User: The target is the phosphopantetheine attachment protein of Bacillus thuringiensis, possibly just one domain of it: MTLRNFIYEKFEIVESDEDFKNDVDLFNYGFIDSLGATVLNAFIEDTFSIEITTKDVMTFPLNTINEITEFISIKIGEKK
The starting binder is a nanobody: EVQLVESGGGLVQAGGSLRLSCVASGITLDNSFMAWYRQPPGNERDWVATIFDDNPVEADSVKGRFTVSRDNAKNTLYLQMNSLEPEDTATYYCWDHKSEIWGQGTLVTVSS

Folding the sequences together gives this model.
């Protein structure tokens, strides 16, 4: 299951919604609220076997699909 | 057996271009999360670019110069590298989330 498909299904977003773009801020646009962020972060941690710490959230913007993809990629590269 | 095999590395002069390939066997690479990393000599592995659900994202250090793409019919991930600089010298690895394996790498050397 891809990150985009998880967000579609979990937050009941129509797949053809043209406002749901990889560079749109998911929270300011209203696709995801703070409870949804908790669910999304748990999905990311479980799917990619990484940890999202408080320091990570304070350091790295995680508001768009592109930003989340970059973060996941960096965390994977840090694993040995 | 699942394998990822990188190719296309070599010696190139600064300003030149190379195209790297990562061919997967034993699995099908549809919309999976795939990425390129590089390890400069004597340094840690750095993220270069990722493609996820046909959406490419490149690291700031290579944005505008490198492009990641995927051809699912050929089960192959690509990295197009333009305007190469000596600082791009590294062994380049592909990684695939579906298999969670790394390729063996392909060496890129950029001379001034």
């Amino acid at each position: 299951m891809t990150l985009r498909n998880f967000i579609y299904e979990k937050f009941e977003i129509v797949e053809s919604d043209e406002d749901f773009k990889n560079d749109v801020d998911l929270f300011n646009y209203g696709f995801i609220d703070s409870l949804g962020a908790t669910v999304l972060n748990a999905f990311i941690e479980d799917t990619f076997s990484i940890e999202i710490t408080t320091k990570d959230v304070m350091t790295f913007p995680l508001n768009t699909i592109n930003e989340i993809t970059e973060f996941i990629s960096i965390k994977i590269g840090e694993k040995k | 057996e699942v394998q990822l095999v990188e190719s296309g590395g070599g010696l190139v002069q600064a300003g030149g271009s190379l195209r790297l390939s990562c061919v997967a066997s034993g699995i099908t690479l549809d919309n999976s999360f795939m990425a390129w990393y590089r390890q400069p000599p004597g340094n840690e592995r750095d993220w270069v670019a990722t493609i996820f659900d046909d959406n490419p994202v490149e690291a700031d250090s290579v944005k505008g110069r490198f492009t990641v793409s995927r051809d699912n019919a050929k089960n192959t991930l690509y990295l197009q590298m333009n305007s190469l600089e000596p600082e791009d010298t590294a062994t380049y690895y592909c990684w695939d989330h579906k298999s969670e394996i790394w390729g063996q790498g392909t060496l890129v050397t950029v001379s001034s």
Where does it sit?

Expert: It covers a mostly helical patch of the target, including L3, T47, F48 and the stretch from N66 to G77, with loop residues T2 and N22 nearby. The nanobody uses all three CDR loops, plus framework residues Y37 and W47. Numbering runs sequentially along each chain rather than by an antibody scheme. All structures and binding changes here are computed, and none is confirmed by measurement.

User: Taking this nanobody as the template, what do F33K, F52L and D53N do together?

Expert: In CDR1, F33 rests against target F48, I72, S73 and I76. In CDR2, F52 meets target T2, L3 and F48, and D53 touches T2. The variant is a far poorer predicted binder, with no reliable placement on the target. A charged lysine facing greasy side chains is a plausible cause, though the mutations cannot be separated here.

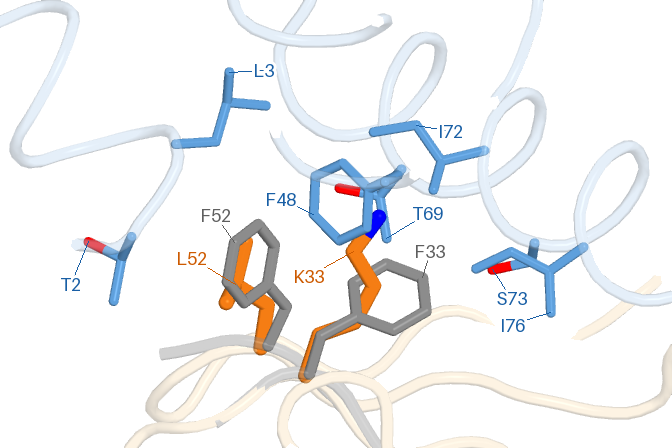
F33K and F52L are overlaid on the template's pose near target L3, F48 and I76, with old side chains gray, new ones orange and target residues blue. Dashes in these pictures mark polar contacts in a single prediction; a bond that most other predictions lack is treated as absent in the text.

User: What about F52L with N55Y?

Expert: F52 lies against target T2, L3 and F48, while N55 hydrogen-bonds to target N22 and N66. The pair is predicted to be harmless. Leucine keeps only the L3 contact, and tyrosine leans on N22 without either hydrogen bond, so neither the ring at 52 nor those bonds seem essential. The template stays.

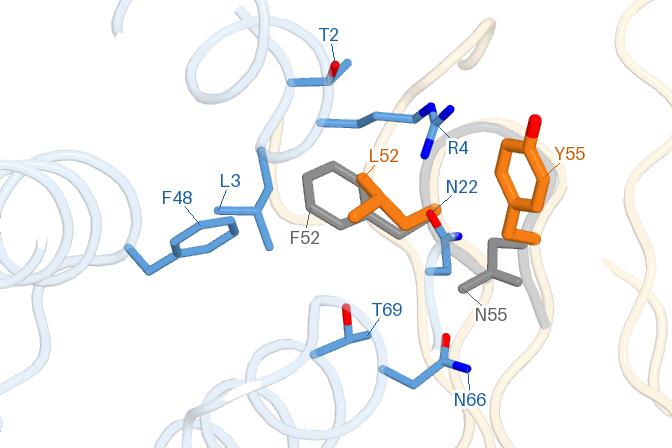
F52L and N55Y are shown with target L3, N22, F48 and N66.

User: And L29I, in CDR1?

Expert: L29 has no lasting contact with the target. Predicted binding is essentially unchanged, and the template is kept. Isoleucine also stays clear, which probably explains the indifference.

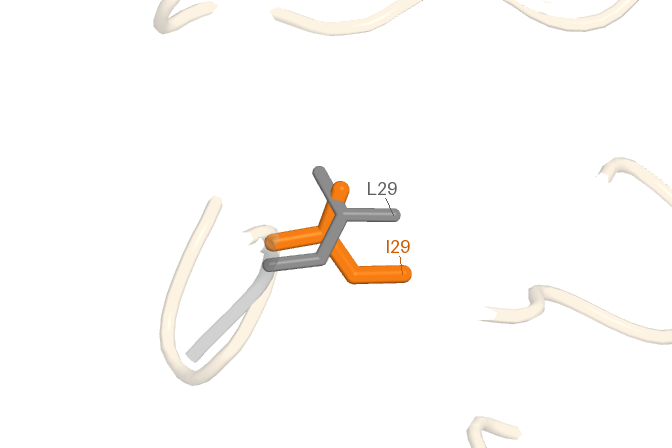
L29I is shown, with no target residue close enough to draw.

User: How do F52D and N55T fare?

Expert: They replace the ring against target T2, L3 and F48 and the amide bonded to N22 and N66. The result is a predicted gain, and this variant becomes the template. D52 touches target T2 and hydrogen-bonds to the backbone of L3, while T55 keeps the bond to N22. The binder's F33 also picks up target T69 and loses S73. Carboxylates suit the free backbone NH groups at the start of a helix, which may be what L3 offers, but either mutation could contribute.

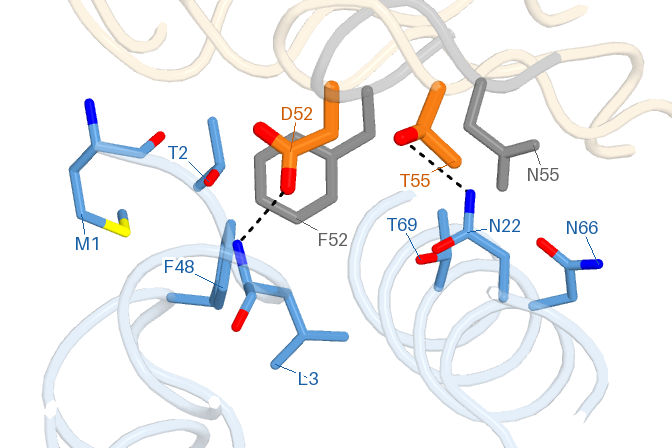
F52D and N55T appear beside target T2, L3, N22 and N66.

User: What happens with T50S, D52K and W95V?

Expert: T50 touches target T69 and hydrogen-bonds to S73, D52 bonds to the L3 backbone, and W95 in CDR3 covers target I76. The predicted loss is large, and no dependable pose emerges. Lysine cannot accept a hydrogen bond as aspartate does, and valine has much less surface than tryptophan. Either could matter, as could the lost methyl at 50.

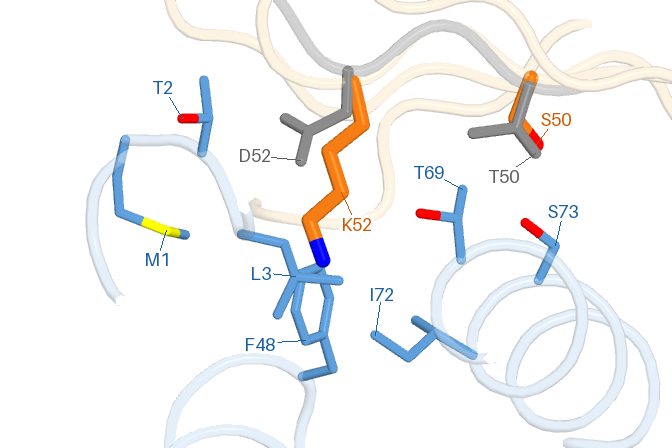
D52K and T50S are overlaid on the template's pose near target L3, T69 and S73.

User: Does E58Y change anything?

Expert: E58, in CDR2, makes no persistent target contact. The variant is level with the template by the score and is not adopted. Tyrosine finds no partner either, so its ring apparently goes unused.

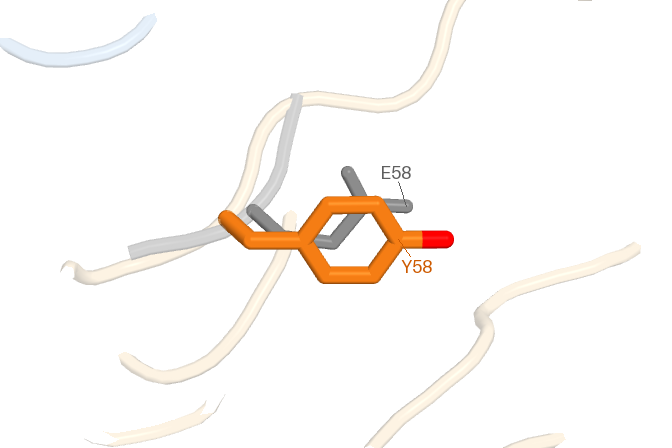
E58Y is shown, with no target residue within drawing range.

User: What about N31D, F33S and D53F?

Expert: N31 grazes target M1 and T2, F33 nestles among target F48, T69, I72 and I76, and D53 touches T2. This combination is predicted to be very harmful. D31 and F53 only brush T2, and S33 hardly reaches F48. The emptied hydrophobic patch is the likeliest cause, though the other mutations may add to it.

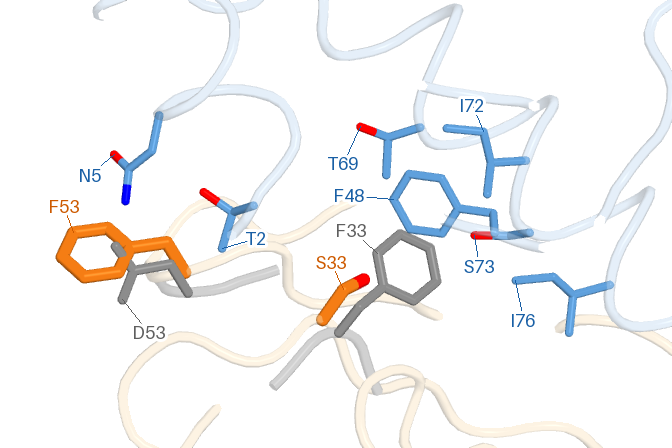
F33S and D53F are shown with target T2, F48, I72 and I76.

User: And D52E?

Expert: D52 touches target T2 and bonds to the backbone of L3. Lengthening it brings neither a predicted gain nor a loss. Glutamate makes the same contacts, suggesting that the carboxylate matters more than its exact reach. The template keeps aspartate.

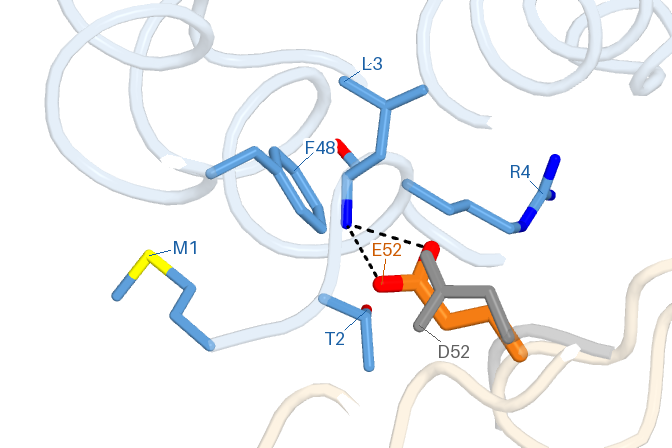
D52E is shown next to target T2 and L3.

User: How does F33I do?

Expert: F33 spans target F48, T69, I72 and I76. The isoleucine variant is inferior by the score. I33 reaches only F48, and the binder's H97 loses its hydrogen bond to the backbone of target T47. Hydrophobicity alone seems insufficient, with the broad ring needed to bridge this patch. F33 stays.

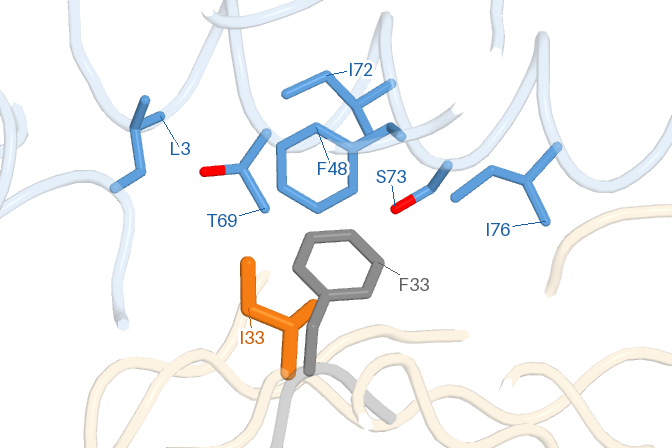
F33I is shown among target F48, T69, I72 and I76.

User: What do D30E and N31G do?

Expert: D30 has no regular target contact, and N31 only skims target M1 and T2. The pair is predicted to be harmless, and the template stands. E30 remains out of contact and G31 just brushes T2, so this part of CDR1 probably contributes little.

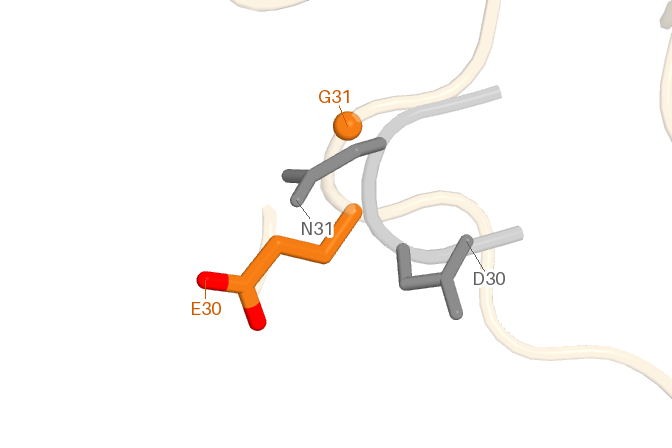
N31G and D30E are shown, with no target residue near enough to include.

User: What about D52I?

Expert: This removes the aspartate that touches target T2 and bonds to the L3 backbone. The variant is a poorer predicted binder and is dropped. Isoleucine cannot form that bond and makes only glancing contact with target L3 and T69. As a lone mutation, it supports the inference that the acid at 52 is useful in itself.

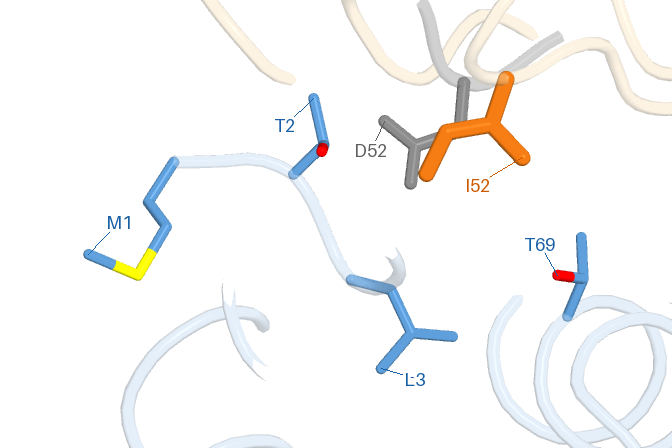
D52I is shown with target T2, L3 and T69.

User: And N31Q?

Expert: N31 sits at the fringe, grazing target M1 and T2. The score hardly distinguishes this variant from the template, which is retained. Glutamine just brushes T2, consistent with a peripheral position.

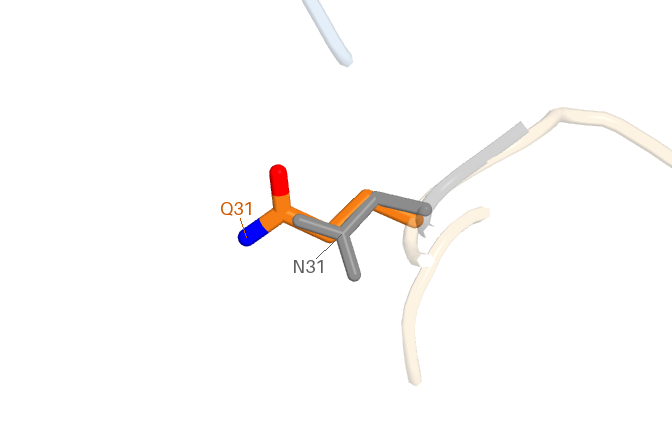
N31Q is shown, with no target residue close enough to appear.

User: What does D53N do alone?

Expert: D53 rests on target T2. The mutation is predicted to be neutral and is not carried forward. Asparagine keeps that contact, so the charge seems unimportant. With F52L also tolerated alongside N55Y, suspicion for the first variant's loss falls further on F33K.

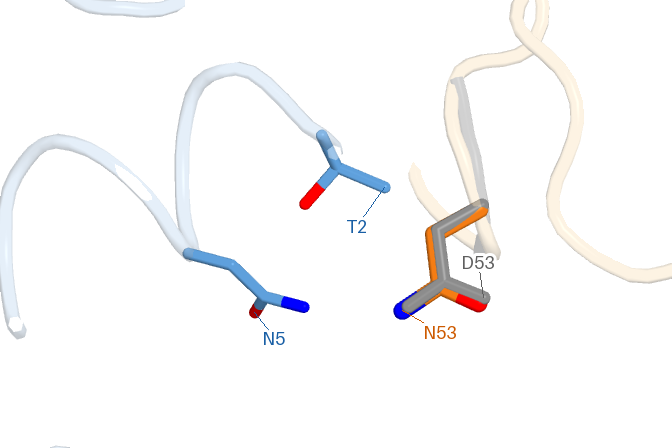
D53N is shown near target T2 and N5.

User: What about F33H, T50H and D53H together?

Expert: F33 fills the patch around target F48 and I72, T50 touches target T69 and bonds to S73, and D53 meets T2. The variant is far inferior by the score and cannot be placed with confidence. Histidine may be too polar at 33 or too bulky at 50, but no single cause is established.

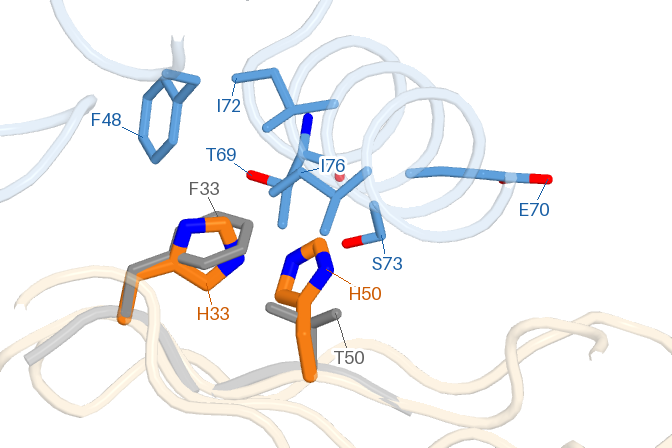
F33H and T50H are overlaid on the template's pose near target F48, T69, I72 and S73.

User: How does D53G fare?

Expert: D53's one partner is target T2. Removing the side chain is predicted to be helpful, and this variant is the new template. G53 scarcely touches T2, so the contacts do not explain the gain. Glycine may let the CDR2 turn adopt a more comfortable shape beside D52, a freedom asparagine offers less of.

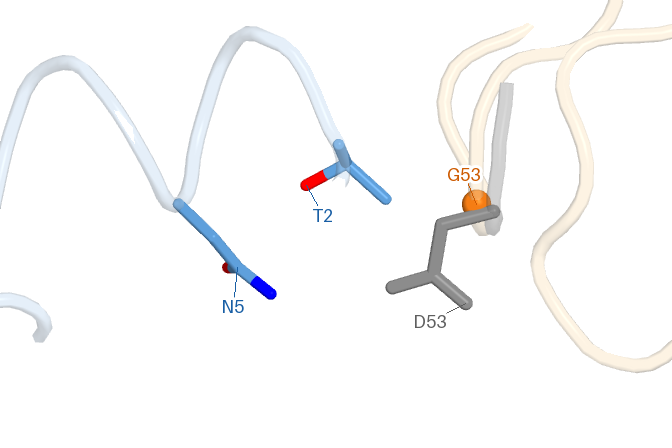
D53G is shown near target T2 and N5.

User: And D30E with P56L?

Expert: Neither D30 nor P56, in CDR2, holds a steady contact with the target. The variant is about as good a predicted binder as the template, which stays. Both new side chains remain off the interface, although the binder's T55 now touches target T69.

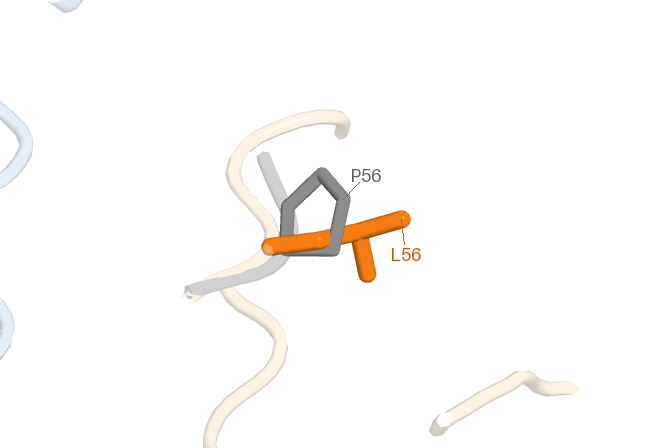
P56L is shown, with no target residue close enough to draw.

User: What do L29I, P56L and H97N do together?

Expert: L29 and P56 have no stable target contacts. H97, in CDR3, lies against target T47 and F48 and hydrogen-bonds to the T47 backbone. The variant is superior by the score and becomes the template. N97 keeps that bond and the F48 contact, L56 grazes target N66, and I29 stays clear. Elsewhere, binder Y37 gains target I76, T55 gains T69, F33 trades T69 for S73, and W47 loses its bond to S73. L29I and P56L appeared in neutral variants before, so the compact amide at 97 may be responsible, but it is never tested alone.

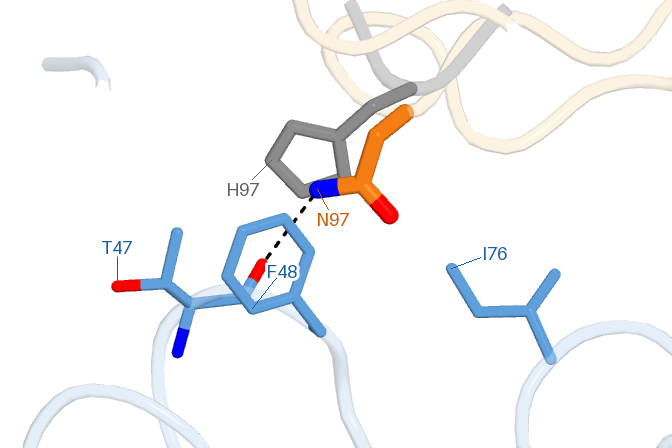
H97N is shown with target T47, F48 and I76.

User: Which design is best overall?

Expert: That latest template, carrying L29I, F52D, D53G, N55T, P56L and H97N, is a far better predicted binder than the start: EVQLVESGGGLVQAGGSLRLSCVASGITIDNSFMAWYRQPPGNERDWVATIDGDTLVEADSVKGRFTVSRDNAKNTLYLQMNSLEPEDTATYYCWDNKSEIWGQGTLVTVSS

Its interface is modelled with confidence. It also includes hydrogen bonds from binder R45 to the backbone of target G77 and K79, and from binder E100 to target S49, with binder W102 resting on target I76.

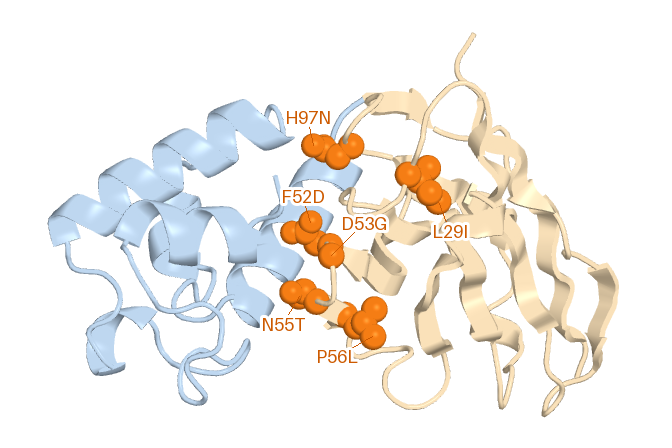
The whole final complex is shown with the target pale blue, the binder pale orange and the side chains that differ from the start as orange spheres.

User: So what does this target want from a binder?

Expert: The predictions favor a broad, nonpolar ring at binder position 33, covering target F48, I72 and I76. Around it, binder Y37, W47, W95 and W102 lie along the target's E70 to G77 stretch, and T50 bonds to S73, though none of these is tested singly. At the edges, the predictions favor an acid at 52 for the target's L3 backbone and glycine at 53. Threonine at 55 and asparagine at 97 belong to improved combinations, bonding to target N22 and the T47 backbone. Binder positions 29 to 31, 56 and 58 appear tolerant of the changes tried.

The predictions argue against shrinking F33 or replacing the acid at 52 with a hydrophobic residue such as isoleucine. Polar residues at 33 and lysine at 52 also look risky, although they appear only in combinations.